The target is a Pseudomonadota antibiotic biosynthesis monooxygenase, with this sequence: MYAVTVLFDIRPEYESNFEARVVRQAAESLDLEPGCRVFDVCRDEDQRNRFFLYEIYDDDDAFRAHLESNHFQAFDDDIRAWVLKKKVWTYRRLRPLG

The starting antibody Fv, numbered sequentially along each chain, is: VH: QVQLVQSGAEVKKPGASVKVSCKASGYDVRNANFHWVRQAPGQGLEWMGETLPVYISATYNEKFKGKATMTRDTSTSTAYMELSSLRSEDTAVYYCTIEKQRQDYLQYWGQGTLVTVSS VL: DIVMTQTPLSLSVTPGQPASISCRSSQSLLSSDGNYELEWYLQKPGQSPKLLIYKASNRSSGVPDRFSGSGSGTGFTLKISRVEAEDVGVYYCFQSVQYPYTFGGGTKLEIK

Modelled complex:
């Protein structure tokens, strides 16, 4: 399994807009992408404008399909003006089953 | 030892395009951010954009959106920046630089690539 | 965009004397991590920029201890306790707290 983590710092005036939009994106990825297994959206309780995404894909090709999808590109376009900073990390998930 | 080696100087006519390469060695670039910085003759430094870790599209300074296309090939540890529809004001030295994921600042710089646009 | 304003634009210093360069930002450079995302670079004549100070006050590896950085919020200072001939070049401050990342206009250091 292929793990992706994302940190977003969002303009404070758009925190609620971003929360609603990224939760919708998470649902779209899980519904429309056979290779998307997990898409967790977390919001920092102290730094309310900071969001953490934890995403699991079958492999790196499944993540590429996510990035190329129309629904992701629409999300990326919608949020672009709201983002102060974005950071992305990728990992090999060592323990897929517990 | 991290090193960034850029492709050589280019002379182009207006309307052409150019693709500058930046090969990294001594660091696993899968989790690195590659940044591009421009310096016009006699001018200061200007951040153009960054590519986030492998498989992610670039984030551009709006000034260069549509002008620059930033990509990378992790199998060869090489970042690329293509400049399209070149004009004389695109004449500059173009630097690649790496932000290591855990350090969060631009530490390693290429030697720069001079792109000259003249008729 | 965060505007980074450096002062002075140039300075000429007798070897062995101190130098001080200021950088002011149009808004706070405090990141959500609690760090100031402010770097100082030196570009020596004919060379690529080199990192001197990261996160406002941390000296990069191999940088002499005569270089120090300080500041918080919107105001930052680079100090050189004793200027040497190899310190000649243009100094830039840089912020990476939010897109687009921006440099200051530069401060040229010369030897008298």
């Amino acid at each position: 399994m292929y793990a992706v983590t994302v940190l977003f710092d969002i303009r404070p005036e758009y925190e609620s807009n971003f929360e609603a939009r990224v939760v919708r994106q998470a649902a779209e990825s899980l519904d429309l992408e056979p290779g998307c297994r997990v898409f967790d959206v977390c919001r920092d309780e102290d730094q309310r404008n900071r969001f953490f995404l934890y995403e699991i894909y079958d492999d790196d090709d499944a993540f590429r399909a996510h990035l190329e999808s129309n629904h992701f590109q629409a999300f990326d376009d919608d949020i672009r003006a709201w983002v102060l900073k974005k950071k992305v990390w990728t990992y090999r998930r060592l323990r897929p089953l517990g | 030892q991290v090193q960034l080696v850029q492709s050589g100087a280019e002379v182009k006519k207006p309307g052409a395009s150019v693709k500058v390469s930046c090969k990294a060695s001594g660091y696993d670039v899968r989790n690195a951010n590659f940044h591009w910085v421009r310096q016009a003759p006699g001018q200061g430094l200007e951040w153009m954009g960054e590519t986030l870790p492998v498989y992610i599209s670039a984030t551009y300074n709006e000034k260069f959106k549509g002008k620059a296309t930033m990509t990378r090939d992790t199998s060869t540890s090489t970042a690329y920046m293509e400049l399209s529809s070149l004009r004389s004001e695109d004449t500059a030295v173009y630097y690649c630089t790496i932000e290591k994921q855990r350090q969060d600042y631009l530490q390693y710089w290429g030697q720069g690539t001079l792109v000259t646009v003249s008729s | 965009d965060i505007v980074m304003t450096q002062t002075p634009l140039s300075l000429s210093v007798t070897p062995g004397q101190p130098a001080s360069i200021s950088c002011r930002s149009s808004q706070s450079l405090l990141s959500s991590d609690g760090n100031y995302e402010l770097e100082w670079y030196l570009q020596k004549p004919g060379q690529s920029p080199k990192l001197l100070i990261y996160k406002a006050s941390n000296r990069s590896s191999g940088v002499p201890d005569r270089f120090s950085g300080s500041g918080s919020g919107t105001g930052f200072t680079l100090k050189i306790s004793r200027v040497e001939a190899e310190d000649v070049g243009v100094y830039y401050c840089f912020q990476s707290v939010q897109y687009p990342y921006t440099f200051g206009g530069g401060t040229k250091l010369e030897i008298k």

All structures and binding effects described here are computed predictions, not experimental observations.

Q: VH Q101, in CDR-H3, rests against target W89. What does Q101I do?

A: The swap is predicted to be damaging and is dropped. Isoleucine still meets W89, so the contacts do not explain the loss; a longer side chain with a polar tip may suit this spot better.

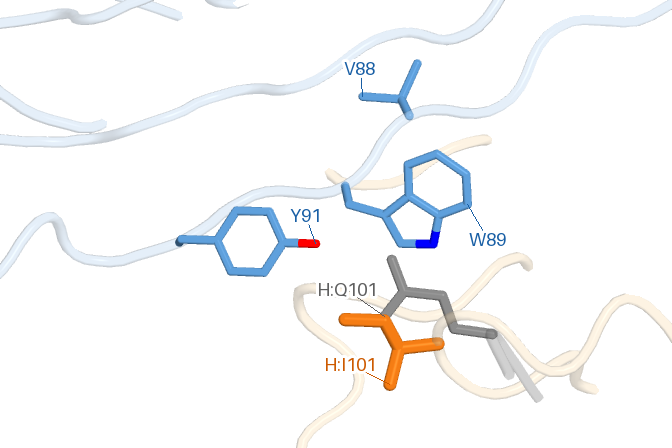
VH Q101I near target V88, W89 and Y91, with the old side chain gray, the new one orange and target residues blue, as in every close-up. Dashes in these pictures mark polar contacts in a single prediction; the text goes by what most predictions agree on, which may be fewer bonds.

Q: VH E99 forms a salt bridge with target K87, and VL S96 makes a backbone hydrogen bond to target K85. How do VH E99L and VL S96I fare together?

A: The design ranks worse, and the parent sequence stands. I96 keeps the backbone bond, but L99 finds no lasting partner. Losing the charge pair may contribute, though the swaps are not tested separately.

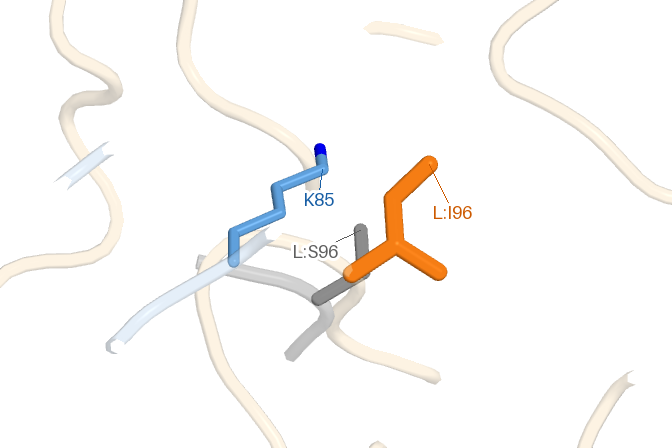
VL S96I beside target K85.

Q: VH I56 only grazes target L67, as VL Y101 does target K85. What follows from VH I56Y with VL Y101F?

A: Predicted binding is improved, and this becomes the parent sequence. Y56 settles against helix residue L67 and F101 against K85. Closer packing plausibly outweighs the loss of the VH E99 salt bridge and of VH Y55's contact with target F63.

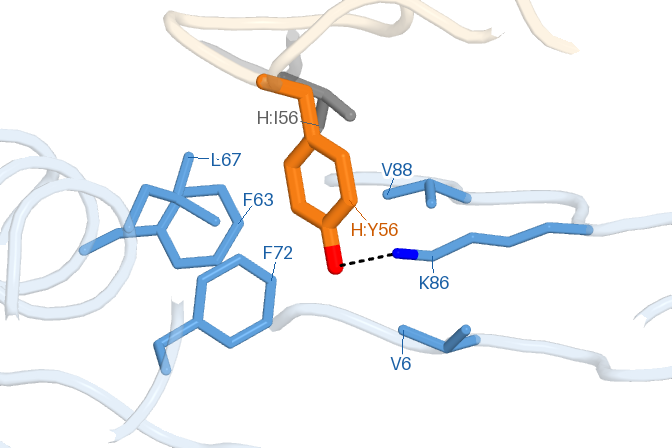
VH I56Y among target F63, L67, F72, K86 and V88.

Q: VH D104 pairs with target K87, while VL S32 hydrogen-bonds to target D9 and R50. What about VH D104F with VL S32Q?

A: The modelled interface deteriorates sharply, so neither is kept. F104 lies against K87 and target W89 but cannot balance the lysine's charge. Q32 holds R50 and releases D9, and VL Y99 loses its packing with target L84. These losses apparently outweigh the gains, which include a restored VH E99 salt bridge.

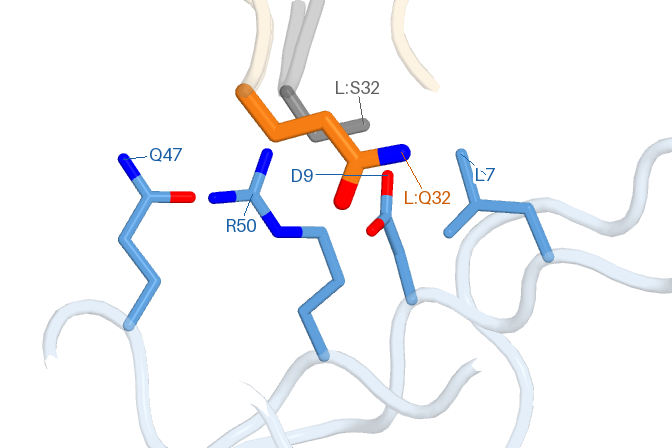
VL S32Q near target L7, D9, Q47 and R50.

Q: VH Y55 leans on target R64 and L67, and VL D33 forms a salt bridge with target K87. Where do VH Y55I and VL D33S lead?

A: They are predicted to destabilize the complex and are discarded. I55 trades R64 for target F63, while S33 merely brushes target R50. Either the missing ring or the missing charge could be responsible.

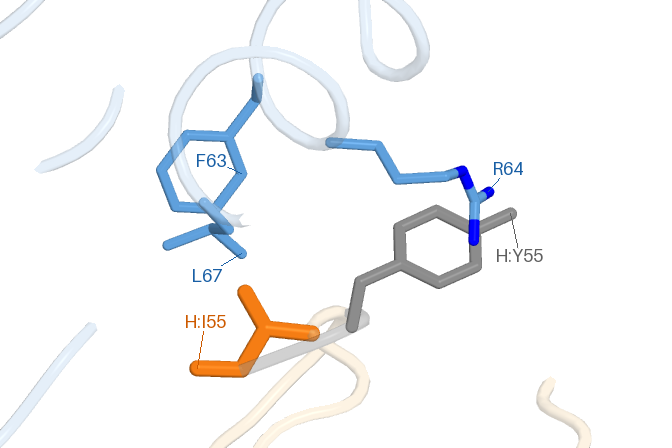
VH Y55I beside target F63, R64 and L67.

Q: VL S96, in CDR-L3, has its backbone hydrogen bond to target K85. What happens with S96N alone?

A: Predicted binding is essentially unchanged, and the parent sequence stays. The bond persists, probably because it does not depend on the side chain. New contacts from VH R102 to target W89 and Y91 bring no clear benefit.

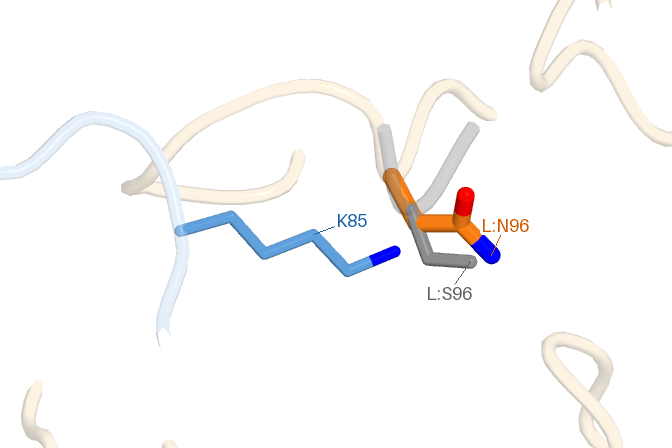
VL S96N beside target K85.

Q: VH E50 lightly touches target K86, and VH D104 pairs with target K87. What comes of VH E50V with D104S?

A: This design ranks worse and is set aside. V50 has no persistent target contact, and S104 only skims K87. Removing acids that face a lysine-rich strand probably weakens electrostatic attraction.

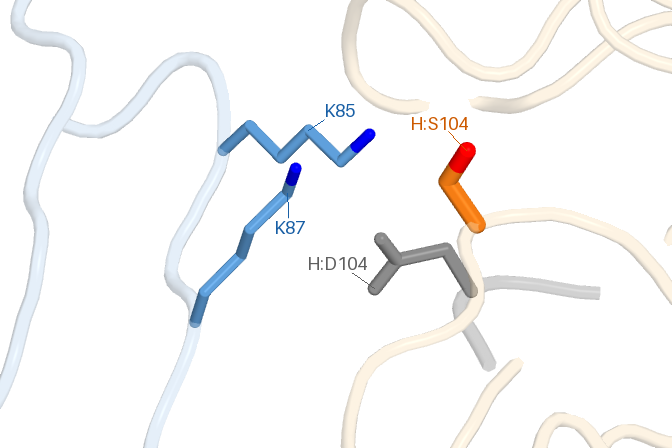
VH D104S near target K85 and K87.

Q: VH R102 grazes target W89, and VL S32 hydrogen-bonds to target D9 and R50. How does VH R102K with VL S32L compare?

A: The pair is predicted to be advantageous, and both enter the parent sequence. K102 lies against W89. L32 nestles against target D9, Q47 and R50, with a backbone hydrogen bond to Q47. Even polar residues offer carbon surfaces, so added packing may compensate for the serine's bonds, although neither swap can claim the gain alone.

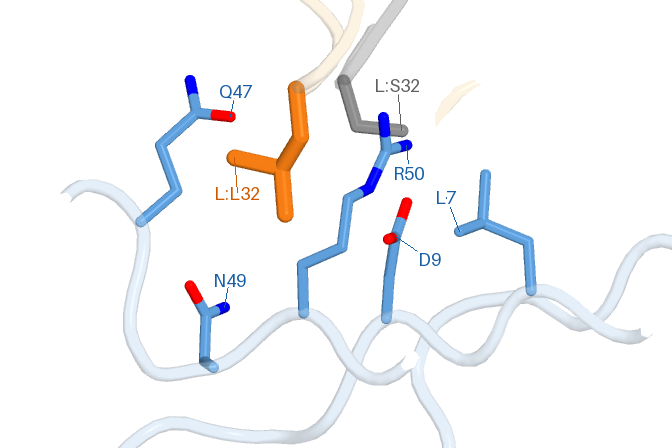
VL S32L among target L7, D9, Q47, N49 and R50.

Q: VL F101 sits against target K85. What is the effect of F101N?

A: Predicted binding is reduced, so phenylalanine stays. Asparagine hydrogen-bonds to K85, but VH Y56 loses target L67 and VL Y99 loses target V83. Nonpolar bulk here may support the surrounding interface better than a hydrogen bond does.

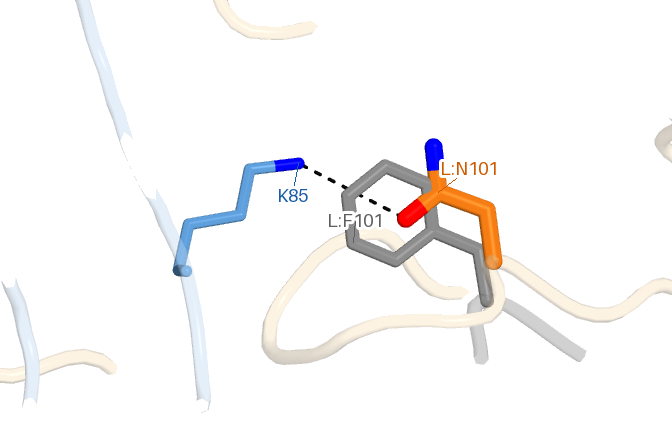
VL F101N beside target K85.

Q: VL D33, in CDR-L1, pairs with target K87. What if D33Q is the only swap?

A: It is predicted to be damaging and is not retained. Neutral glutamine makes only glancing contact with target L7 and R50. VH E99 regains its bridge to K87 without rescuing the design, suggesting that the placement of the negative charge matters.

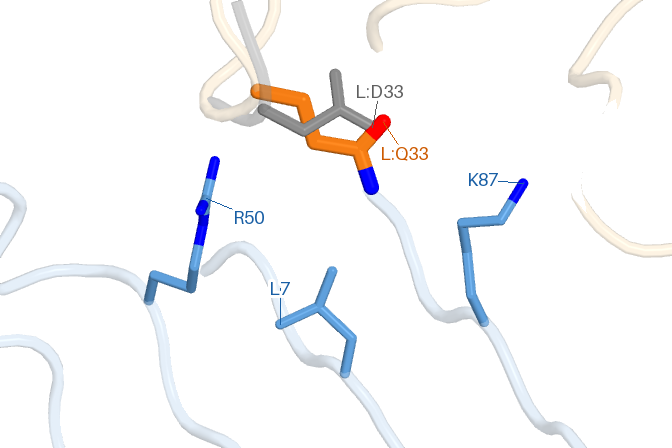
VL D33Q near target L7, R50 and K87.

Q: VL Y99 lies along target V83, L84 and K85, hydrogen-bonding to the backbone of L84 and K86. What does Y99N do?

A: The design ranks far worse, leaving the parent sequence in place. Asparagine keeps only the backbone-to-backbone bond with L84, and VL D33 loses its bridge to target K87. The tyrosine probably anchors CDR-L3 on this strand, and extra packing by VH Y55 does not make up for it.

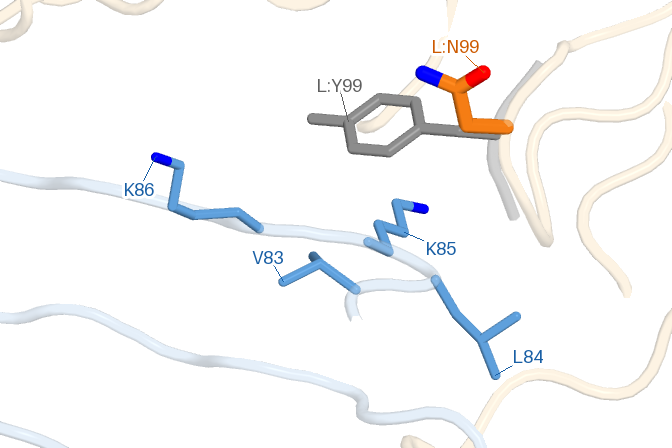
VL Y99N along target V83, L84, K85 and K86.

Q: Back at VL F101, which rests on target K85, how does F101L fare?

A: It is predicted to be tolerated, with no clear gain, so the parent sequence is retained. Leucine makes no sustained target contact. Taken with the asparagine result, this suggests that hydrophobic character matters more here than touching K85.

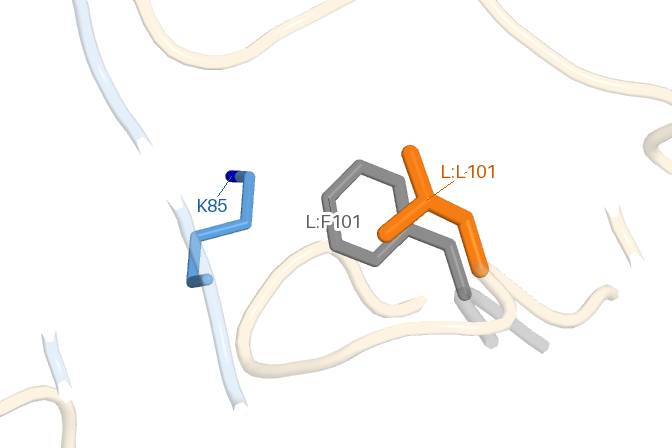
VL F101L beside target K85.

Q: VH S57, in CDR-H2, has no regular contact with the target. What follows from S57P?

A: The modelled interface improves, and proline joins the parent sequence. Its ring meets target F72, although VH V54 loses contact with target F63 and T90. Proline packs well against aromatic rings and may also stiffen the loop.

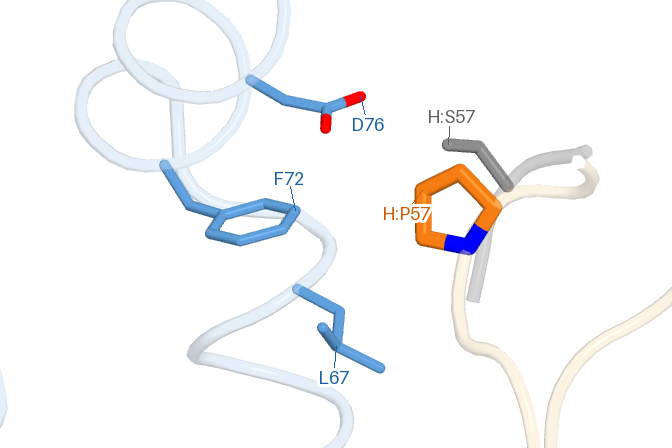
VH S57P near target L67, F72 and D76.

Q: VH Q101 and K102 both lie against target W89. What about VH Q101K with K102G?

A: Together they are predicted to stabilize the complex and are carried forward. K101 reaches across W89 to target Y91, where it adds a hydrogen bond, while G102 hardly meets W89. VH V54 also regains target T90. Lysine's long chain and polar tip seem suited to these aromatics, and glycine may let the loop adjust, but their contributions cannot be separated.

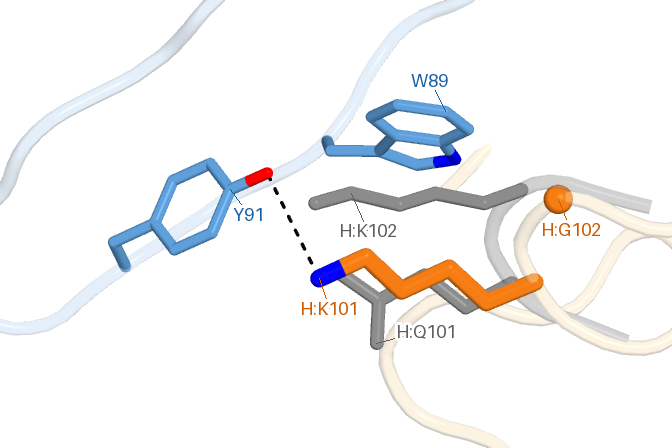
VH Q101K and K102G beside target W89 and Y91.

Q: VH V54 contacts target T90, and VL F101 contacts target K85. What do VH V54M and VL F101L bring?

A: Predicted binding is about the same, and neither is adopted. M54 additionally reaches target Y2 and F63, while L101 keeps only faint contact with K85. A wider footprint does not necessarily improve a design.

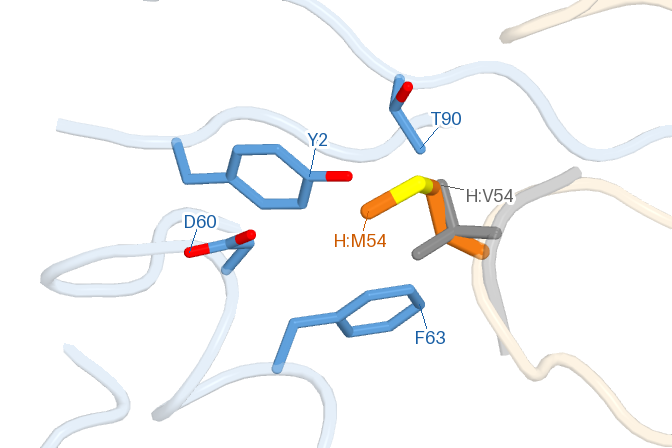
VH V54M among target Y2, D60, F63 and T90.

The best design carries VH I56Y, S57P, Q101K and R102G with VL S32L and Y101F. It has a confidently modelled interface and ranks far better than the start: VH: QVQLVQSGAEVKKPGASVKVSCKASGYDVRNANFHWVRQAPGQGLEWMGETLPVYYPATYNEKFKGKATMTRDTSTSTAYMELSSLRSEDTAVYYCTIEKKGQDYLQYWGQGTLVTVSS VL: DIVMTQTPLSLSVTPGQPASISCRSSQSLLSLDGNYELEWYLQKPGQSPKLLIYKASNRSSGVPDRFSGSGSGTGFTLKISRVEAEDVGVYYCFQSVQYPFTFGGGTKLEIK

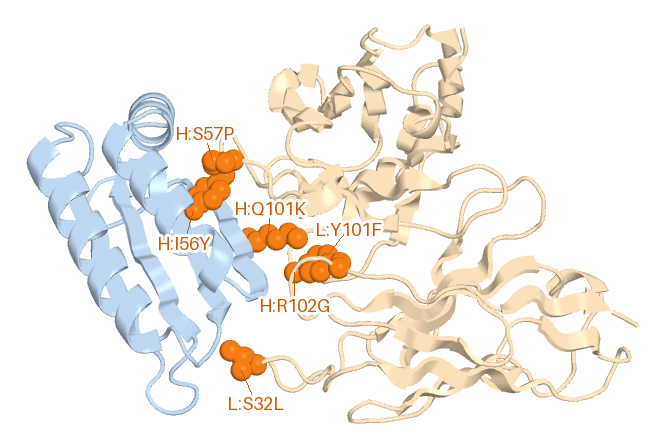
The final complex, with the target pale blue, the binder pale orange and side chains that differ from the start as orange spheres.

The predictions favor a binder that follows the target from V83 to Y91, combining packing with well-placed charge. The clearest preference is for tyrosine at VL 99, along target V83 to K86, with a hydrophobic residue at VL 101. Acids at VL 33 and VH 104 complement target R50, K85 and K87, though only VL 33 is tested alone.

On the target's helices, the predictions favor rings: VH Y55 at R64, VH Y56 at L67 and F72, and VH P57 at F72. With evidence only from paired swaps, they also favor lysine at VH 101 across target W89 and Y91, glycine beside it, and leucine at VL 32 against target D9, Q47 and R50.

The changes to avoid, by these predictions, are neutralizing the acids that face target K87, putting a small polar side chain such as asparagine at VL 99 or 101, and placing isoleucine at VH 101.